Scientist: The target is an ANR family transcriptional regulator from Enterobacteriaceae: MTNNRLDLVACMEEAKRHHMMRFTCGVQTAQHQVNRALEFAREGNWLIALEFLDVATRTISSLKRVAREVTPTANKEKQS

The starting nanobody, numbered sequentially along its chain, is: EVQLVESGGGLVQPGGSLRLSCTASGMIASNNFMGWYRQAPGNQRELAATINRKGDTNYADSVKGRFTISRDKNTVYLQMNSLKPEDTAVYYCHLLEIPSDARYVDYWGQGTQVTVSS

Predicted structure:
């Protein structure tokens, strides 16, 4: 029982670290996808460039969900 | 492993026609693009045409109206009409896979020579 406060604090710090890791990986993924869109556009391959932009949009949407999980105002709005 | 098998190159006179084909063997992700790039000696490889599974196409300006890309499942075709000496190049089949959550993977054929000369 004496570990409940310390376990809770450790769990909260792990959850924060986990959210930051998910956010960081997602941002790096979106950066890669947008860079690929530019590279294909420079080749004149607009069909593939558009696909990478669509994929990046989905990645950014997922990043927004991750950010909302730790934002008090966004969490209240989503739950309403 | 995906492999690309190309055919249809050759020597033609200006104004002639050729039809290239390329078949992708193996399991291919549903979100994919097939197409053709070309490279003349001393130049960088450049897009000629690309097509997705829905049949949407994109052509380089230099080939619009003369080349037609088409597709049947995992086989892509390039009909090349009104060929010019400037079309002389090695033509490479290209496959790009974009799995939903995975990084993209692209594959290239070995290339087929197209020579347009009088």
């Amino acid at each position: 029982m004496t570990n409940n406060r310390l376990d809770l604090v450790a769990c909260m710090e792990e959850a924060k670290r986990h959210h930051m890791m998910r956010f960081t990986c997602g941002v790096q993924t979106a950066q890669h996808q947008v860079n690929r869109a530019l590279e294909f556009a420079r080749e004149g391959n607009w069909l593939i460039a558009l696909e990478f932009l669509d994929v990046a949009t989905r990645t950014i949407s997922s990043l927004k969900r991750v950010a909302r999980e730790v934002t008090p105002t966004a969490n209240k709005e989503k739950q309403s | 492993e995906v492999q690309l098998v190309e055919s249809g190159g050759g020597l033609v006179q200006p104004g002639g026609s050729l039809r290239l084909s390329c078949t992708a063997s193996g399991m291919i992700a549903s979100n994919n693009f097939m197409g053709w790039y070309r490279q003349a000696p001393g130049n960088q490889r450049e897009l000629a045409a690309t097509i997705n599974r829905k049949g949407d196409t994109n052509y380089a300006d230099s080939v619009k109206g003369r080349f037609t890309i088409s597709r049947d499942k995992n086989t892509v075709y390039l009909q090349m009409n009104s060929l010019k000496p400037e079309d002389t190049a090695v033509y490479y089949c290209h496959l790009l896979e974009i799995p939903s959550d995975a990084r993209y993977v692209d594959y290239w054929g070995q290339g087929t020579q197209v020579t347009v000369s009088s």

All structures and binding effects here are computed, not measured.

The first mutant changes the binder's phenylalanine 33 to arginine and tyrosine 104 to aspartate. Phe33, in CDR1, packs against the target's Leu47, Ile48 and Glu51. Tyr104, in CDR3, touches target His32 and Phe52 and hydrogen-bonds to Arg36. Is it predicted to lose affinity?

Colleague: Yes, and no reliable pose emerges. Putting a charge against hydrophobic residues at position 33 may be costly, but the two mutations can't be separated.

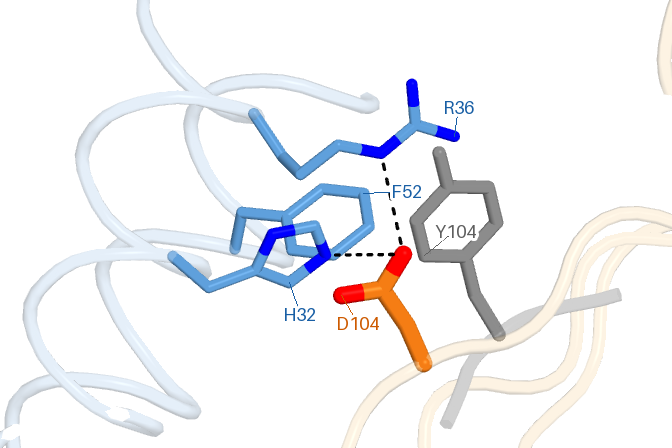
Tyrosine 104 to aspartate near target His32, Arg36 and Phe52, with the old side chain gray, the new one orange and target residues blue. The close-ups each come from a single predicted structure, whose polar contacts are dashed; a bond that most other predictions lack is treated as absent in the text.

Scientist: Next come phenylalanine 33 to leucine, asparagine 58 to glutamine and isoleucine 98 to threonine. In CDR2, Asn58 hydrogen-bonds to the target backbone at Trp46 and Leu47. In CDR3, Ile98 touches target Glu51 and Phe52. True or false: the predictions favor this mutant.

Colleague: False; they disfavor it, again without a trustworthy pose. Shrinking two hydrophobic side chains may leave too little packing.

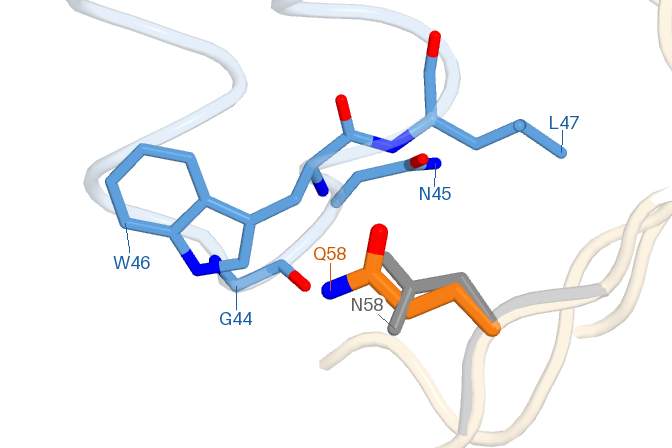
Asparagine 58 to glutamine, overlaid on the parent's pose, near target Trp46 and Leu47.

Scientist: Does isoleucine 98 to tryptophan alone, beside target Glu51 and Phe52, improve predicted binding?

Colleague: Yes, and this becomes the parent sequence. Trp98 keeps those contacts and reaches Val55. The binder's Asp101 also gains a backbone hydrogen bond to Gln33, packing against Val55 and a salt bridge with Arg58. The large ring probably covers more of the target helix and helps seat CDR3.

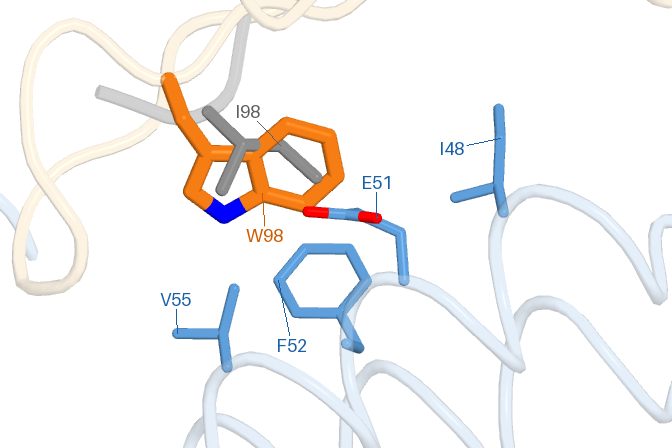
Isoleucine 98 to tryptophan near target Glu51, Phe52 and Val55.

Scientist: Now take tryptophan 98 to isoleucine, alanine 102 to serine and arginine 103 to isoleucine. Ala102 grazes target Met12, Thr29 and Gln33, while Arg103 touches Val9 and the like-charged Arg5. Is affinity expected to drop?

Colleague: Yes. Ile98 misses Val55, Ser102 only brushes the target, and Ile103 has no lasting contact. Asp101 loses its new interactions, which may outweigh any relief of charge repulsion.

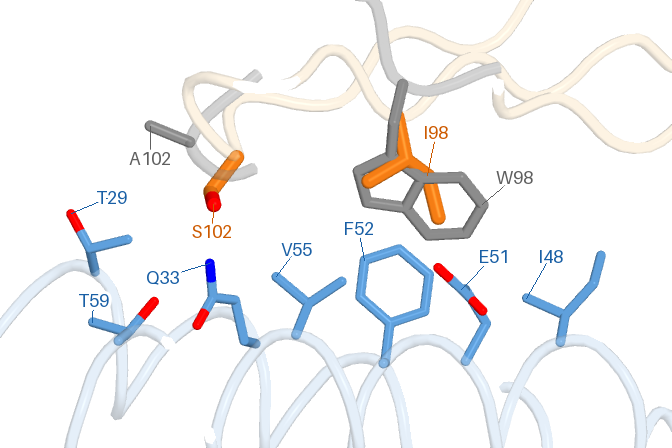
Tryptophan 98 to isoleucine and alanine 102 to serine near target Gln33, Phe52 and Val55.

Scientist: Consider proline 99 to isoleucine with tyrosine 104 to tryptophan. Pro99 has no stable contact, and Tyr104 hydrogen-bonds to target His32 and Arg36. True or false: modelled binding benefits.

Colleague: True, so both mutations enter the parent sequence. Trp104 packs against His32, Gln33, Arg36 and Phe52, and the binder's Asp106 gains a salt bridge with Arg36. Broader packing may help, although Ile99, with no steady contact, could act through loop shape.

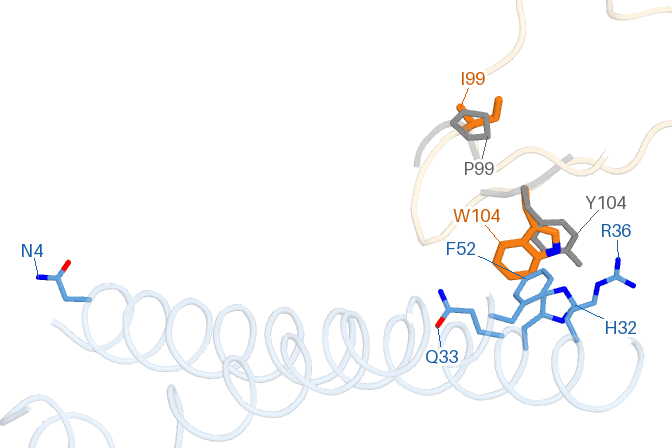
Tyrosine 104 to tryptophan and proline 99 to isoleucine, with target His32, Gln33, Arg36 and Phe52.

Scientist: Leu96, in CDR3, sits against target Phe40, Ile48 and Phe52. Does leucine 96 to methionine, with tryptophan 104 to tyrosine, improve predicted binding?

Colleague: No, it makes it worse. Met96 keeps the same partners and Tyr104 recovers its hydrogen bonds, but the Asp106 salt bridge and Trp98's contact with Val55 disappear. Those losses may explain it.

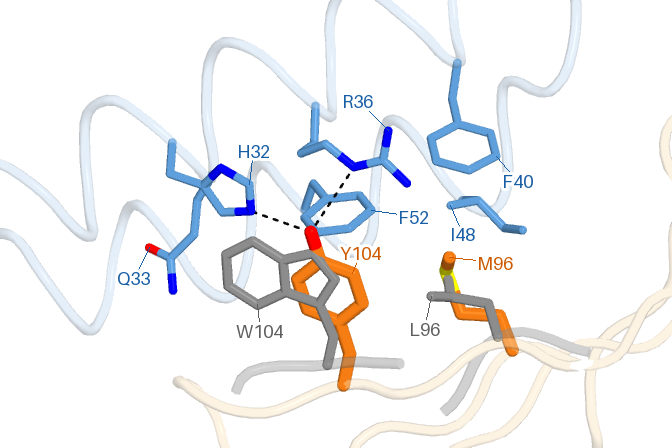
Tryptophan 104 to tyrosine and leucine 96 to methionine near target Arg36, Phe40 and Phe52.

Scientist: What about asparagine 52 to aspartate and tryptophan 104 to glutamine? Asn52, in CDR2, has no steady contact here, while Trp104 spans target His32 to Phe52. Is there a predicted loss?

Colleague: Yes. Asp52 touches target Leu47, but Gln104 retains only Phe52, and the binder's Asn31 loses its hydrogen bond to Glu51. Letting go of His32 and Arg36 is a plausible cost.

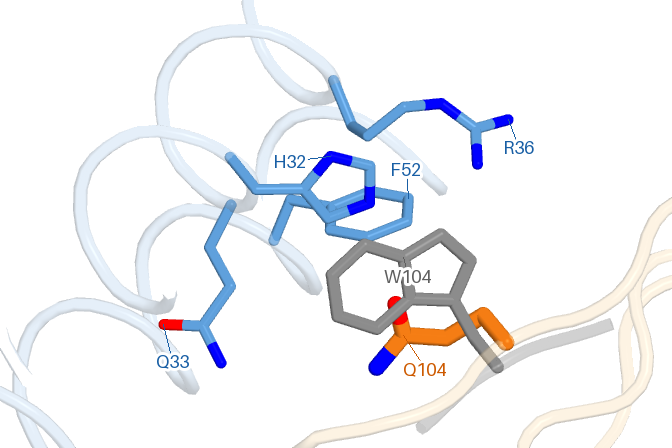
Tryptophan 104 to glutamine near target His32, Arg36 and Phe52.

Scientist: Try asparagine 58 to aspartate, tryptophan 98 to proline and tryptophan 104 to tyrosine. Asn58 now hydrogen-bonds to the target's Gly44 backbone, and both tryptophans touch Phe52. True or false: the predictions favor this.

Colleague: False; it is far worse. Asp58 loses that bond, Pro98 makes no lasting contact, and Tyr104 shifts to Glu51, Phe52 and Val55. CDR3 appears to rearrange, and new framework contacts with Glu43 don't compensate.

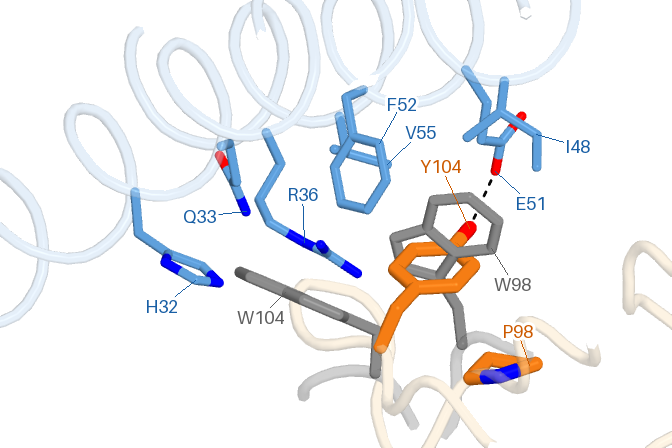
Tryptophan 104 to tyrosine and tryptophan 98 to proline near target Glu51, Phe52 and Val55.

Scientist: Asp56, in CDR2, touches target Leu47, and Ala102 skims Thr29 and Gln33. Do aspartate 56 to tryptophan and alanine 102 to threonine improve computed binding?

Colleague: No, they make it much worse. Both new residues keep the same partners, so the contacts don't explain it.

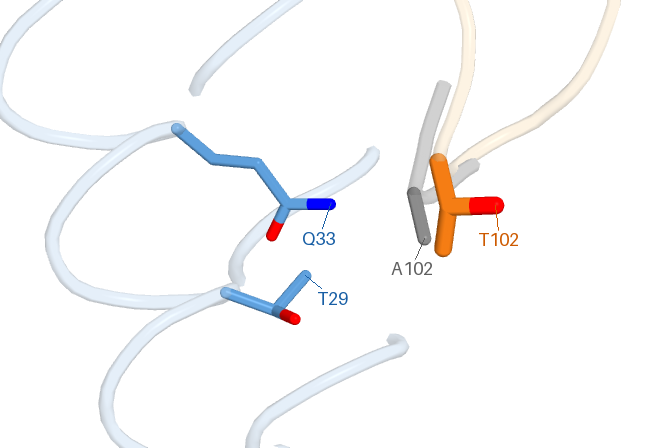
Alanine 102 to threonine near target Thr29 and Gln33.

Scientist: Next are asparagine 52 to lysine, aspartate 56 to phenylalanine and tryptophan 104 to aspartate. The old residues touch, respectively, nothing steadily, target Leu47, and the patch around Arg36. Does predicted affinity fall?

Colleague: No, it rises, and all three join the parent sequence. Asp104 forms a salt bridge with Arg36, hydrogen-bonds to His32 and still touches Phe52. Lys52 has no stable partner and Phe56 only grazes Leu47. Charge pairing is the likeliest reason, though it isn't isolated. Asp104 was also in the first mutant, which casts suspicion on Arg33 there.

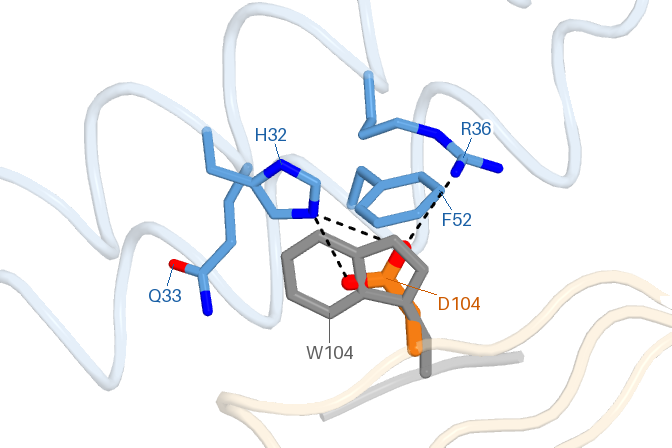
Tryptophan 104 to aspartate near target His32, Arg36 and Phe52.

Scientist: Take leucine 96 to threonine, at the target's Phe40, Ile48 and Phe52 cluster, with aspartate 104 to serine, beside His32 and Arg36. True or false: modelled binding benefits.

Colleague: False; it suffers. Each new residue touches only Phe52. These small polar side chains probably neither fill the hydrophobic cluster nor replace the salt bridge.

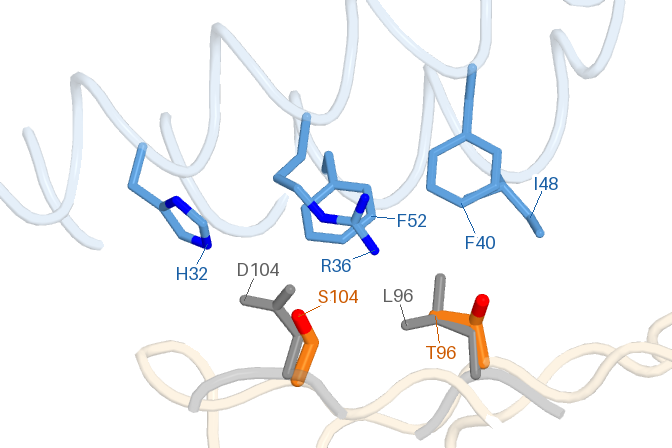
Leucine 96 to threonine and aspartate 104 to serine near target Arg36, Phe40, Ile48 and Phe52.

Scientist: Asn58 bonds to target Gly44, and Asp104 to His32 and Arg36. Do asparagine 58 to histidine and aspartate 104 to proline improve predicted binding?

Colleague: No, it worsens. His58 keeps the backbone bond and adds packing against Trp46. Pro104 retains only Phe52, making it the likelier cause.

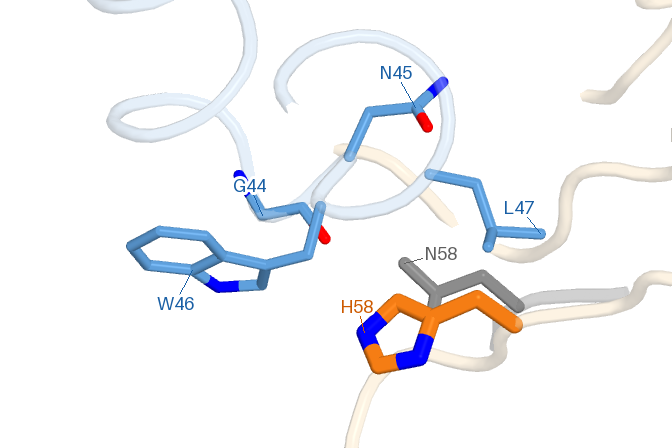
Asparagine 58 to histidine near target Gly44, Trp46 and Leu47.

Scientist: Now phenylalanine 56 to lysine, where the ring grazes target Leu47, and leucine 96 to phenylalanine, in the hydrophobic cluster. Is affinity expected to drop?

Colleague: Yes. Both keep their partners, and the binder's Lys52 pairs with Glu51, but its Asn31 and Tyr37 lose hydrogen bonds to Glu51 and Glu43. The bulkier Phe96 may nudge the binder out of place.

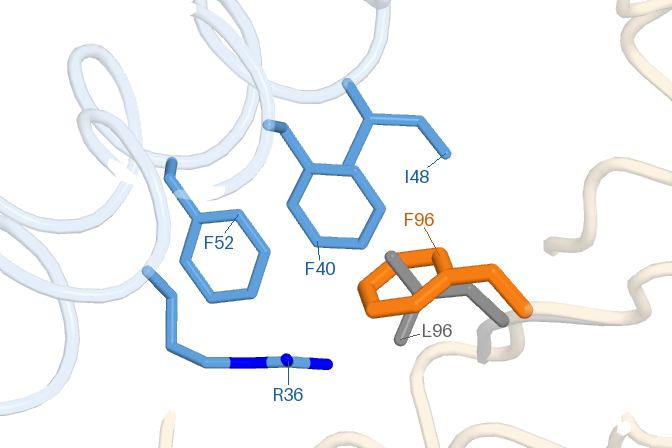
Leucine 96 to phenylalanine near target Phe40, Ile48 and Phe52.

Scientist: Consider tryptophan 98 to tyrosine, over target Glu51, Phe52 and Val55, with aspartate 104 to glutamine, at Arg36. True or false: the predictions favor it.

Colleague: False; it is far worse. Tyr98 keeps those partners, while Gln104 hydrogen-bonds to Gln33 and abandons His32 and Arg36. The missing salt bridge may matter, as may the smaller ring.

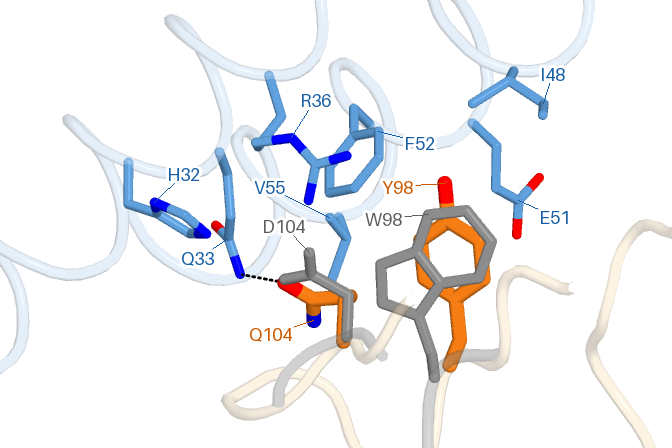
Tryptophan 98 to tyrosine and aspartate 104 to glutamine near target Gln33, Arg36, Phe52 and Val55.

Scientist: Phe33 covers target Leu47, Ile48 and Glu51, and Asp106 pairs with Arg36. Do phenylalanine 33 to glutamine and aspartate 106 to serine improve computed binding?

Colleague: No, it falls sharply. Gln33 of the binder hydrogen-bonds to Glu51 but loses Leu47, and Ser106 offers Arg36 only a hydrogen bond. These seem poor substitutes for aromatic packing and a charge pair.

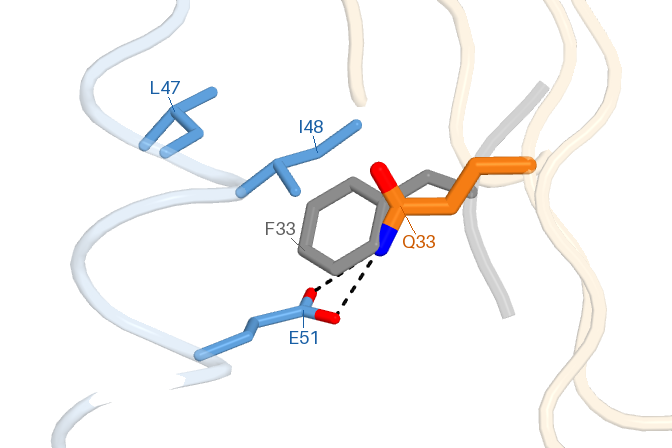
Phenylalanine 33 to glutamine near target Leu47, Ile48 and Glu51.

Scientist: Try phenylalanine 33 to leucine, leucine 96 to alanine and aspartate 104 to glutamate. The first two old residues share target Ile48, and the third pairs with Arg36. Is there a predicted loss?

Colleague: Yes, a large one, with no dependable pose. The charge is preserved, so thinner hydrophobic packing is a reasonable suspect.

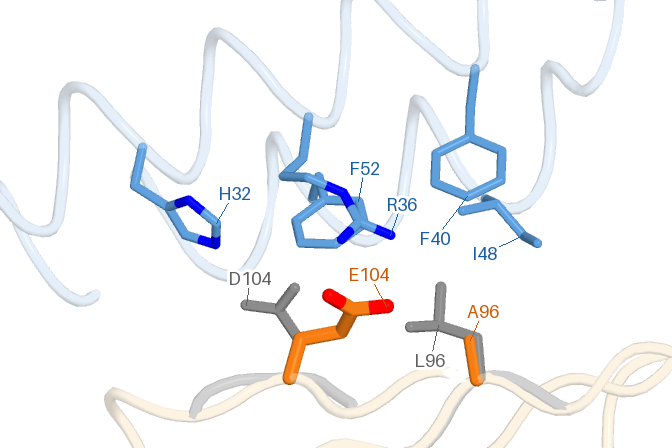
Aspartate 104 to glutamate and leucine 96 to alanine, overlaid on the parent's pose, near target Arg36, Phe40, Ile48 and Phe52.

Scientist: Take tryptophan 98 to isoleucine alone, over target Glu51, Phe52 and Val55. True or false: modelled binding benefits.

Colleague: False; it weakens. Ile98 falls short of Val55, and Asp101 loses Val55 and Arg58. This isolated change supports the idea that tryptophan helps position the loop.

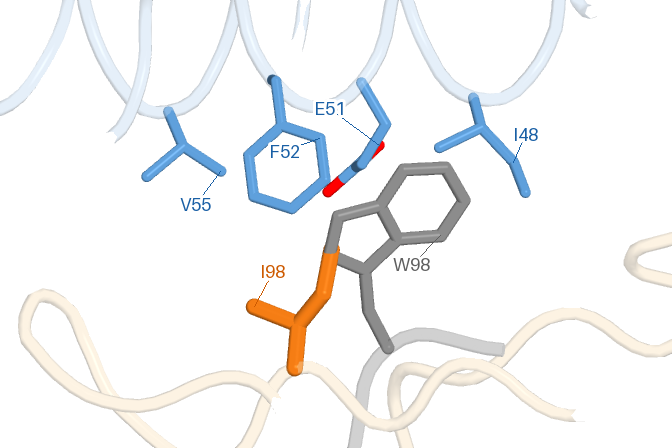
Tryptophan 98 to isoleucine near target Glu51, Phe52 and Val55.

Scientist: Phe56 grazes target Leu47, while Asp101 and Asp104 pair with Arg58 and Arg36. Do phenylalanine 56 to proline, aspartate 101 to serine and aspartate 104 to histidine improve predicted binding?

Colleague: No, it is much worse. Pro56 touches Leu47, Ser101 merely brushes Val55, and His104 hydrogen-bonds to Arg36. Both residues' salt bridges are gone, which probably contributes.

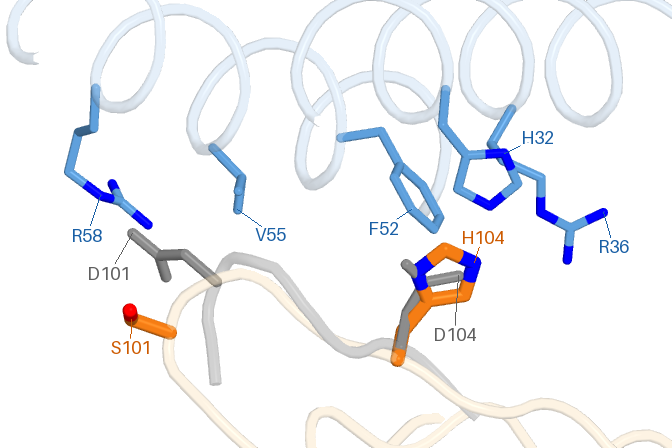
Aspartate 104 to histidine and aspartate 101 to serine near target His32, Arg36, Val55 and Arg58.

Scientist: Which design comes out best?

Colleague: The parent sequence carrying Lys52, Phe56, Trp98, Ile99 and Asp104. It has a confident modelled interface and is predicted to bind far better than the start: EVQLVESGGGLVQPGGSLRLSCTASGMIASNNFMGWYRQAPGNQRELAATIKRKGFTNYADSVKGRFTISRDKNTVYLQMNSLKPEDTAVYYCHLLEWISDARDVDYWGQGTQVTVSS

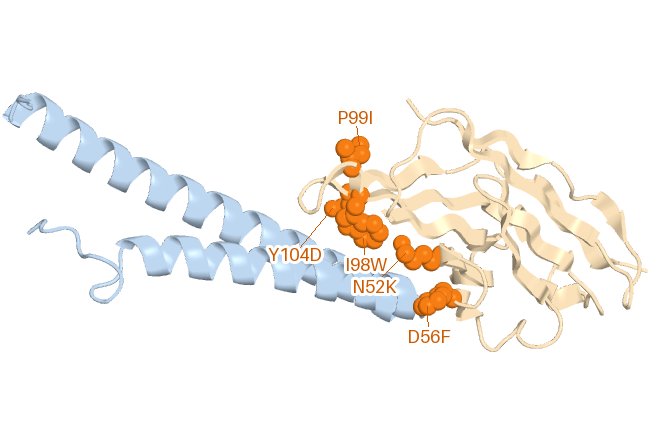
The final complex, target pale blue and binder pale orange, with side chains that differ from the start as orange spheres.

Scientist: So what does this target want from a binder?

Colleague: The predictions favor hydrophobic cover for its Phe40, Leu47, Ile48, Phe52 and Val55, supplied by an aromatic Phe33, a medium-sized Leu96 and a large Trp98. Only the tryptophan's benefit is shown in isolation.

Around that core, they favor Asp101 facing target Arg58, and Asp104 and Asp106 facing Arg36. The binder's Asn31, Tyr37 and Asn58 add hydrogen bonds to Glu51, Glu43 and the Gly44 backbone. Lys52, Phe56 and Ile99 make little contact, so their value is uncertain.

The predictions argue against shrinking the core side chains or making them polar, against bulkier residues at 96, and against neutralizing the aspartates that meet the target's arginines.